# Minibinder edits against a BadM/Rrf2 family regulator

The target was a BadM/Rrf2 family transcriptional regulator from Candidatus Coatesbacteria.

Target sequence: MHVSTRSEYGCRAMLELARNHGRGRLSADEISNRQEIPERYLEQILLSLRRAGFIHSRRGPGGGYTLVRQPEEVNVADVIRTLDGHLAPVACASETAYQACTREDTCGLRWLWQTVRQDLASRLESTTFADLLKRETG

Starting binder: DLRNLSREELADLFDVDEDAAGRTPEEKAAADEFRDLEFELWQAFWRGDEAAIRRLKREIAELFERPAMEKPRRAFANR

All structures and binding effects described here were inferred by computation, and none was measured.

## Aspartate 15 to tryptophan

The first design changed aspartate 15 to tryptophan in the starting binder, which served as the parent, the best design so far. Asp15, in the binder's first helix, formed salt bridges with the target's Arg50 and Arg51 and packed against Arg51.

Once this edit was in the sequence, predicted affinity was much lower. The tryptophan lay against target Leu47, but both salt bridges were gone, and binder Ala11 lost its hold on Arg51. A hydrophobic contact probably could not replace a negative charge serving two arginines.

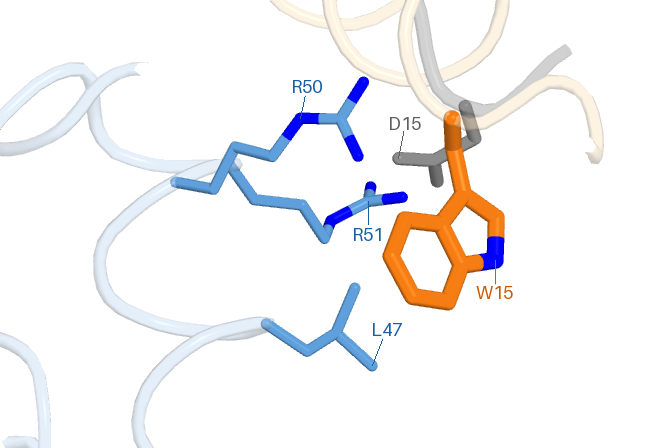
Aspartate 15 to tryptophan near target Leu47, Arg50 and Arg51, with the old side chain gray, the new one orange and target residues blue. Dashes in these pictures mark polar contacts in a single prediction; the text follows the consensus of the predictions, so the two can differ.

## Phenylalanine 14 to asparagine, arginine 35 to lysine

Phe14, in the first helix, made a backbone hydrogen bond to target Arg50. Arg35, in the second, made one to target His56 but also brought its positive charge close to Arg50.

Modelling of the two edits against the target placed the design above the parent. Asn14 only grazed Arg50. Lys35 kept the bond to His56, packed against it and hydrogen-bonded to the backbone of target Ser57. Binder Glu18 gained a salt bridge with Arg50 and a hydrogen bond to Ser57, while Ala11 and Glu38 lost some contact. Arg50 now had another acidic partner and no close like charge, which may explain the gain, though neither edit was tested alone. This design became the parent.

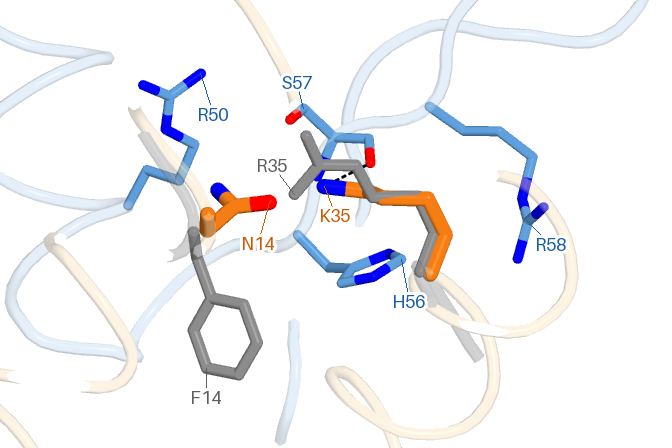
Phenylalanine 14 to asparagine and arginine 35 to lysine, with target Arg50, His56, Ser57 and Arg58.

## Lysine 35 to tyrosine, tryptophan 46 to phenylalanine

Lys35 engaged target His56 and Ser57. Trp46, further along the second helix, hydrogen-bonded to the backbone of target Gly53 and packed against Gly53, Phe54 and Arg69.

This variant was predicted to engage the target far less strongly than the parent did. Tyr35 kept the backbone bond to His56 and leaned on target Arg58, but missed Ser57. Phe46 touched the target's Gly53, Val68 and Arg69 but no longer Phe54, and its ring had no hydrogen-bond donor. Each edit removed a bond to the target's backbone, so either could have contributed.

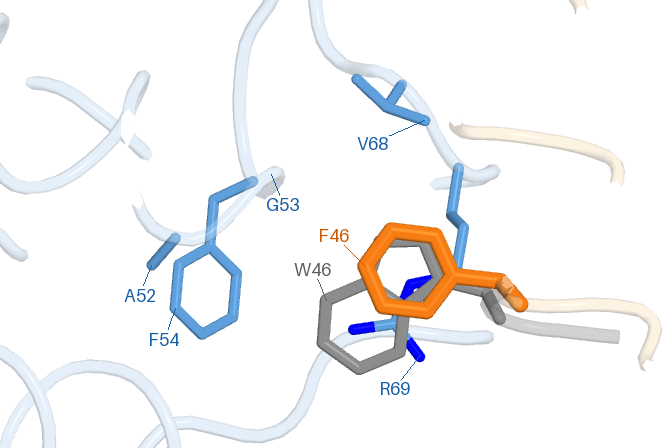
Tryptophan 46 to phenylalanine, with target Gly53, Phe54, Val68 and Arg69.

## Phenylalanine 39 to tryptophan

Phe39, in the second helix, rested on the target's His56 and Val68.

In the model, the tryptophan variant behaved as a compromised binder. The larger ring kept both contacts and also reached target Thr66 and Leu67. However, binder Asp32 lost its salt bridge with target Arg58, and binder Trp42 came off Val68. The extra bulk seemed to cost neighbouring contacts more than it added.

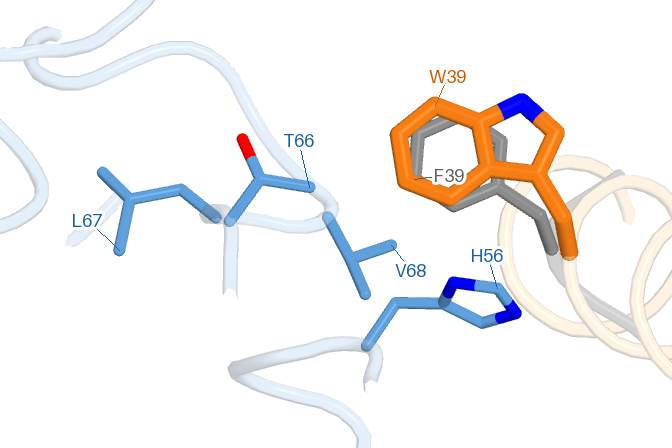
Phenylalanine 39 to tryptophan, with target His56, Thr66, Leu67 and Val68.

## Arginine 7 to phenylalanine, phenylalanine 39 to leucine

Arg7, in the first helix, had no lasting contact with the target in the parent, while Phe39 covered target His56 and Val68.

With both edits in place, expected affinity fell sharply, and the binder could not be placed reliably on the target. Leucine is hydrophobic but lacks a flat ring, so it may have fitted that patch poorly. The edit at position 7 could also have been responsible.

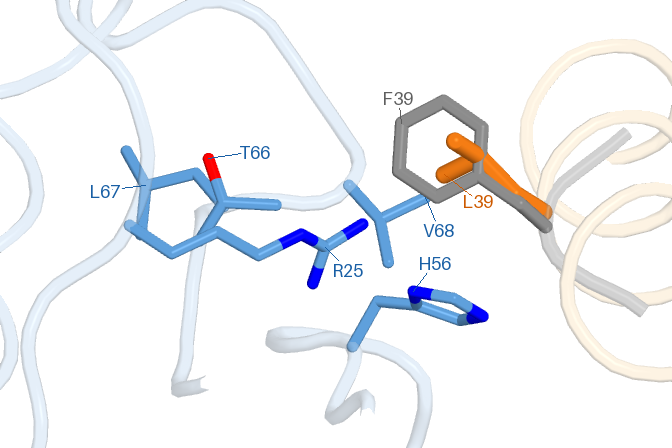
Phenylalanine 39 to leucine, laid onto the parent's pose, with target His56, Thr66, Leu67 and Val68.

## Tryptophan 46 to glutamate

Trp46 lay across the target's Gly53, Phe54 and Arg69, with a hydrogen bond to the Gly53 backbone.

Computation put the glutamate design far below the parent and gave no dependable binding position. Glutamate could in principle pair with Arg69, but it offers neither a broad packing face nor a side-chain donor. Those features probably mattered more here than charge.

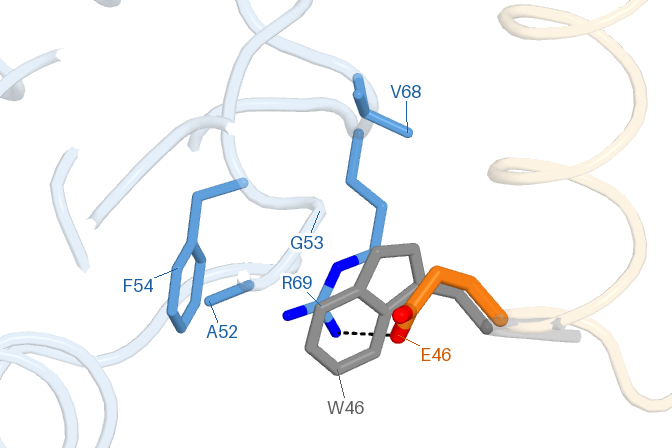
Tryptophan 46 to glutamate, with target Gly53, Phe54, Val68 and Arg69.

## Lysine 35 to histidine, phenylalanine 39 to glycine

Both old residues packed on target His56. Lys35 also bonded to target Ser57, and Phe39 touched target Val68.

The variant was modelled as binding much more weakly than the parent, with its placement left uncertain. Glycine removes the side chain and tends to destabilize a helix, and histidine has less reach than lysine. Either change might have undone the packing around His56.

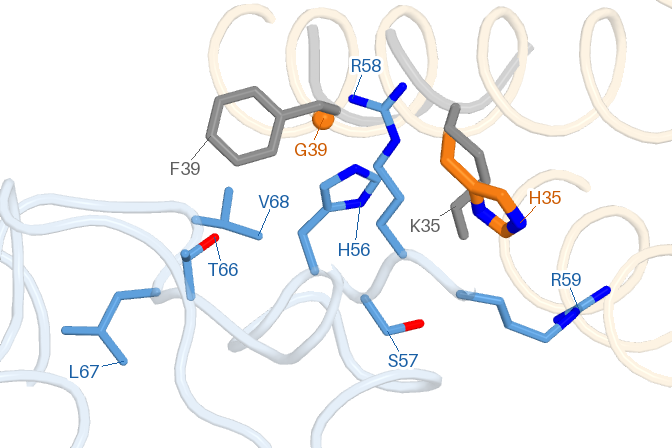
Lysine 35 to histidine and phenylalanine 39 to glycine, with target His56, Ser57, Arg58 and Val68.

## Aspartate 36 to leucine

Asp36, in the second helix, formed a salt bridge with target Arg58.

The leucine variant came out as a severely compromised binder in the prediction, and no trustworthy complex emerged. Leucine cannot pair with an arginine's charge. The result suggested that this salt bridge was needed even though binder Asp32 also reached Arg58 in the parent.

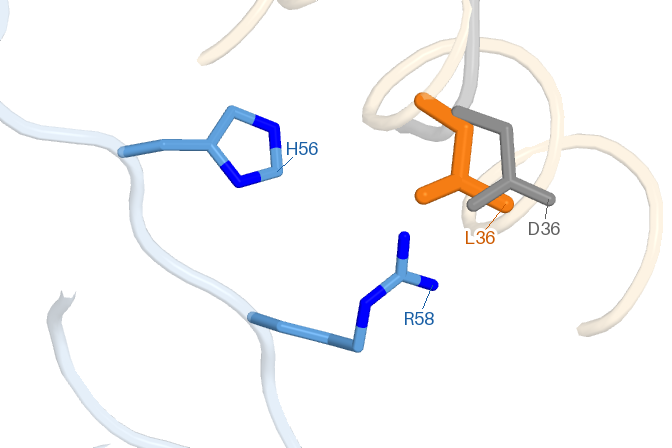
Aspartate 36 to leucine, laid onto the parent's pose, with target His56 and Arg58.

## Aspartate 12 to tyrosine

Asp12, in the first helix, was paired with target Arg51 through a salt bridge.

Once tyrosine took its place, computed affinity dropped steeply, and the model could not settle on a pose. An aromatic ring can stack against arginine, but this site appeared to need the negative charge.

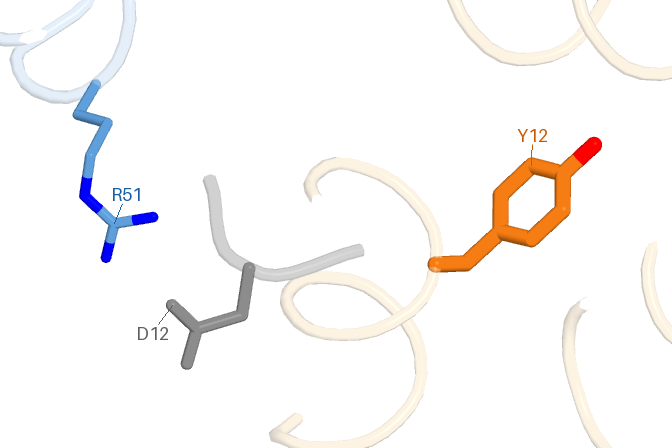
Aspartate 12 to tyrosine, laid onto the parent's pose, with target Arg51.

## Glutamate 8 to tryptophan

Glu8, in the first helix, had formed a salt bridge with target Arg51 in the starting binder but only brushed it in the parent.

Modelling placed the tryptophan design far below the parent. Trp8 found no stable partner, the binder shifted on the target, and binder Glu18 lost its packing and salt bridge with target Arg50. The faint original contact did not explain so large a loss, although less negative charge near the arginines may have contributed.

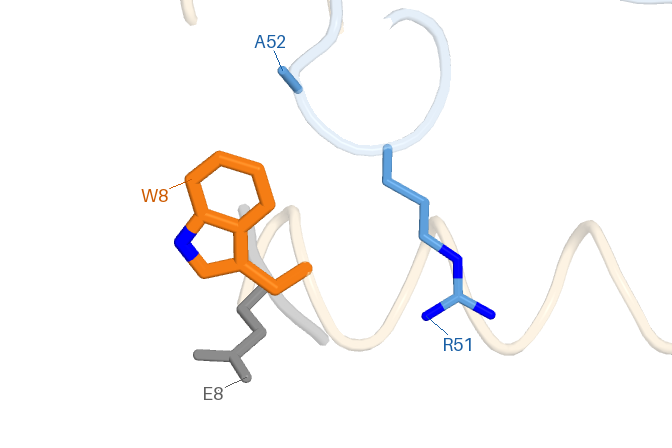
Glutamate 8 to tryptophan, with target Arg51 and Ala52.

## Lysine 35 to threonine, phenylalanine 39 to glutamine

Lys35 and Phe39, a helical turn apart, shared target His56 and reached target Ser57 and Val68, respectively.

This variant was expected to hold the target far less strongly than the parent did, and its binding position was unresolved. Threonine was probably too short to reproduce the lysine's contacts, and glutamine put a polar group where a ring had packed. Their separate effects remained unknown.

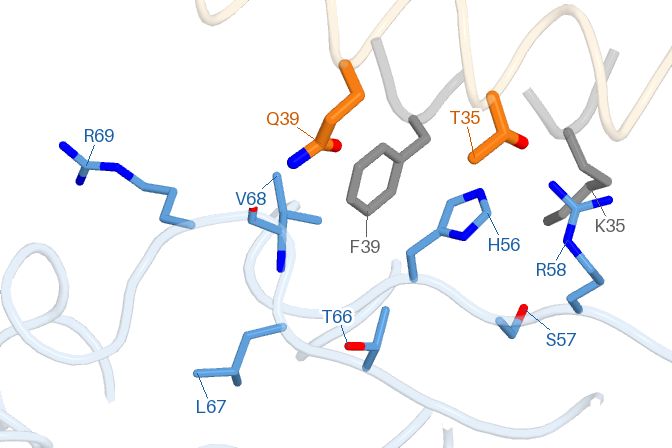
Lysine 35 to threonine and phenylalanine 39 to glutamine, laid onto the parent's pose, with target His56, Ser57 and Val68.

## Aspartate 12 to asparagine, tryptophan 42 to tyrosine

Asp12 formed a salt bridge with target Arg51. Trp42, in the second helix, spanned the target's Arg51, Ala52, Gly53 and Val68.

The design behaved in the model as a much poorer binder. Asn12 made no consistent contact. Tyr42 kept Gly53 and Val68 and picked up target His56, but let go of Arg51 and Ala52. Both edits thus withdrew a partner from Arg51, a plausible cause that could not be assigned to one alone.

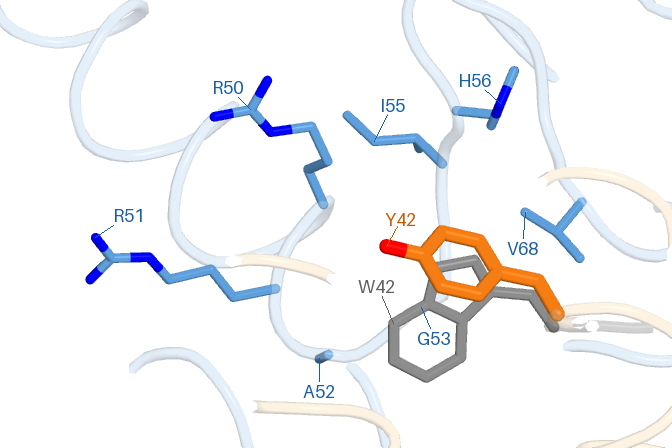
Tryptophan 42 to tyrosine, with target Arg51, Ala52, Gly53, His56 and Val68.

## Alanine 20 to tyrosine, tryptophan 46 to phenylalanine

Ala20, in the loop after the first helix, made a backbone hydrogen bond to target Arg59. Trp46 bonded to target Gly53 and packed there and on Phe54 and Arg69.

With these edits in the sequence, predicted affinity was lower. Tyr20 packed against the target's Arg59 and Gly60, while Phe46 again lacked the Gly53 bond and the Phe54 contact. Binder Glu18 also lost its links to target Arg50 and Ser57. Both designs carrying Phe46 fell behind, which hinted at a preference for tryptophan, but each had a second edit.

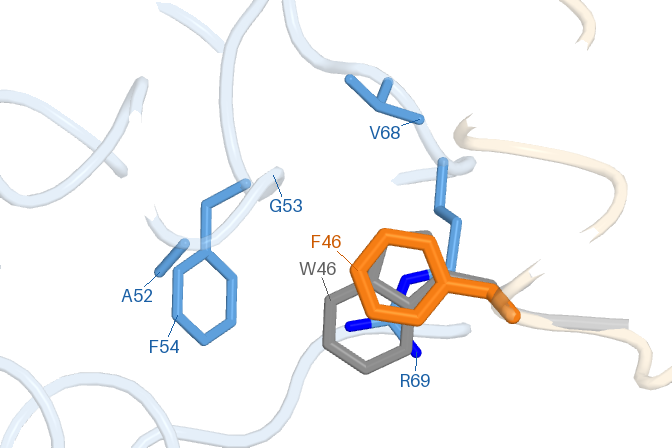
Tryptophan 46 to phenylalanine, with target Ala52, Gly53, Phe54, Val68 and Arg69.

## Glutamate 18 to lysine

Glu18, late in the first helix, formed salt bridges with the target's Arg50 and Arg59. It also packed on Arg50 and hydrogen-bonded to Ser57 and, through the backbone, to Arg59.

The lysine design was computed to fall far below the parent. Lys18 held no persistent contact and the binder moved, breaking the salt bridge from its Asp15 to Arg50 and the packing of its Trp42 on target Arg51. Reversing the charge between two arginines likely turned attraction into repulsion.

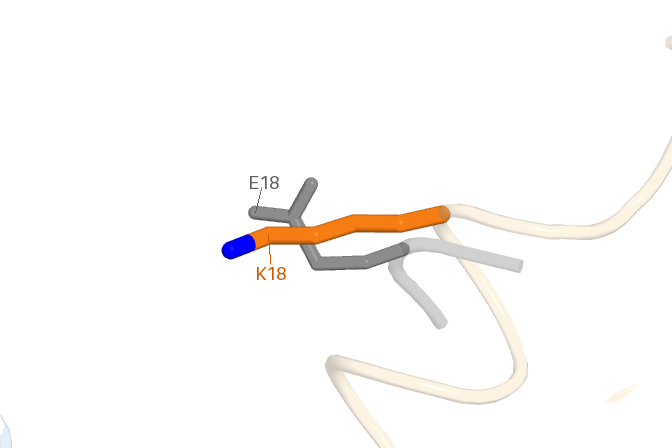
Glutamate 18 to lysine, with the parent laid onto the new pose and no target residue near enough to draw.

## Aspartate 36 to asparagine, tryptophan 46 to isoleucine

Asp36 paired with target Arg58, and Trp46 covered the target's Gly53, Phe54 and Arg69.

The variant was predicted to bind far less strongly than the parent, and no credible pose was found. Asparagine keeps aspartate's shape without its charge, while isoleucine is hydrophobic but has no ring or side-chain donor. Either loss might have been enough, given the earlier single edits at these positions.

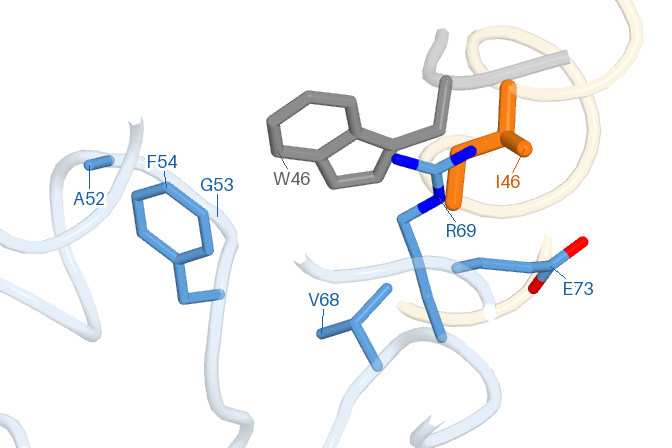
Tryptophan 46 to isoleucine, laid onto the parent's pose, with target Gly53, Phe54, Val68 and Arg69.

## Phenylalanine 39 to histidine

The ring of Phe39 packed against target His56 and Val68.

The histidine variant was modelled as a badly compromised binder with no well-defined position on the target. Histidine is aromatic but smaller and more polar. Together with the tryptophan result, this suggested that the patch suited a nonpolar ring of phenylalanine's size.

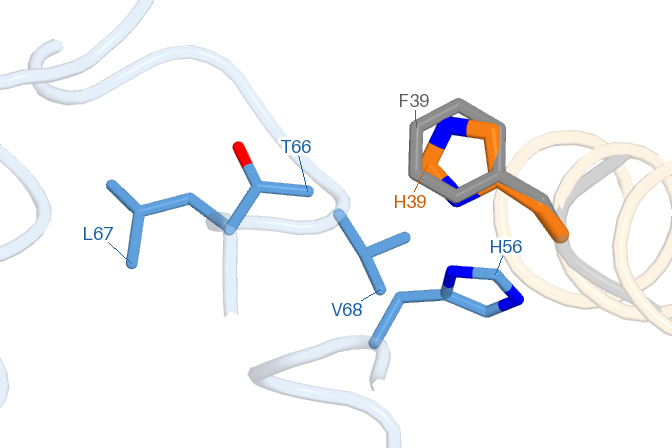
Phenylalanine 39 to histidine, laid onto the parent's pose, with target His56, Thr66, Leu67 and Val68.

## Arginine 7 to aspartate

Arg7 had hydrogen-bonded to the backbone of target Ala52 in the starting binder but made no regular contact in the parent.

Once aspartate was in the sequence, expected affinity was far lower and the arrangement of the complex was uncertain. The parent's contacts did not account for this. Arg7 may have supported the binder's own fold or bonded intermittently to Ala52.

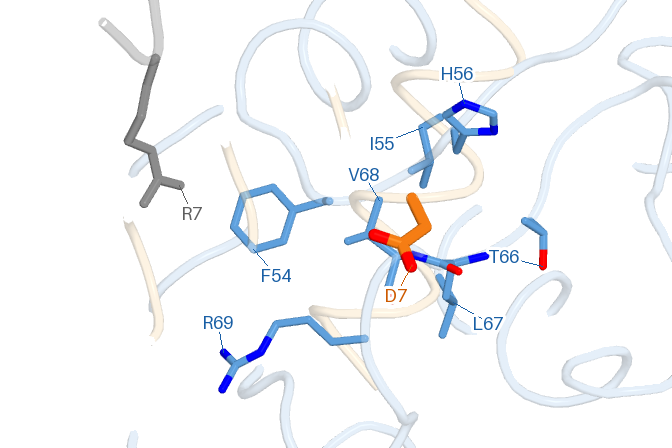
Arginine 7 to aspartate, laid onto the parent's pose, with target Phe54, His56, Val68 and Arg69.

## Alanine 20 to valine

Ala20, in the binder's loop, made a backbone hydrogen bond to target Arg59.

Modelling of this edit placed the design above the parent. Val20 had no sustained contact with the target, so the contacts did not explain the gain. The branched side chain may have favored a useful loop shape. The edit was kept.

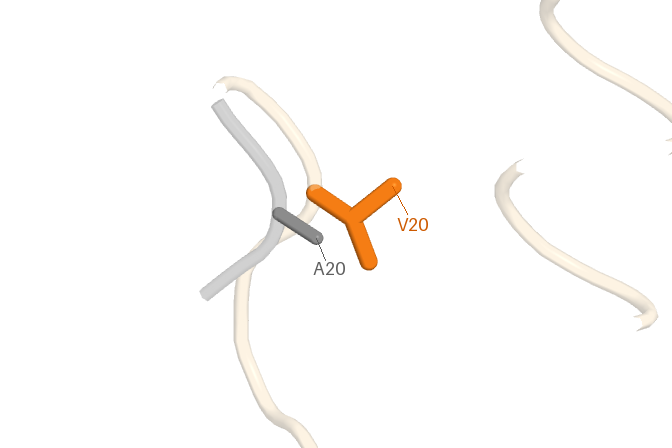
Alanine 20 to valine, with no target residue near enough to draw.

## The final design

The best design overall combined phenylalanine 14 to asparagine, arginine 35 to lysine and alanine 20 to valine. It was predicted to bind better than the starting binder, and its interface was modelled with confidence.

Final binder: DLRNLSREELADLNDVDEDVAGRTPEEKAAADEFKDLEFELWQAFWRGDEAAIRRLKREIAELFERPAMEKPRRAFANR

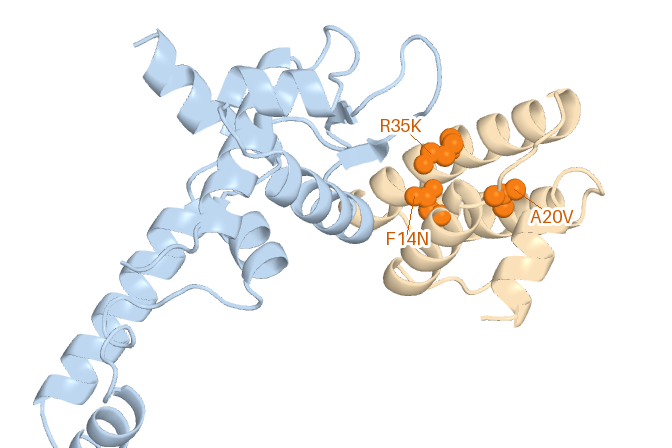
The final complex, with the target pale blue, the binder pale orange and the side chains that differ from the start as orange spheres.

## What the target wanted from a binder

The predictions favored acidic side chains facing the target's arginines: binder Asp12 at Arg51, Asp15 at Arg50 and Arg51, Glu18 at Arg50, and Asp32 and Asp36 at Arg58. Every design that removed the charge at position 12, 15, 18 or 36 had much weaker predicted binding.

They also favored closely fitted aromatics along the second helix. Binder Phe39 covered target His56 and Val68, Trp42 spanned Arg51 to Gly53 and Val68, and Trp46 packed on Phe54 and Arg69 while bonding to Gly53. Binder Lys35 and Gln43 added hydrogen bonds to the target's backbone at Ser57 and Val68. The evidence for Lys35 and Trp42 came only from paired edits.

The changes to avoid, by these predictions, were neutralizing or reversing those acids, resizing the aromatics or making them polar, and assuming that lightly engaged residues such as Arg7 and Glu8 were free to vary. The accepted edits lay at positions 14, 20 and 35 and left both the acids and the three second-helix rings in place.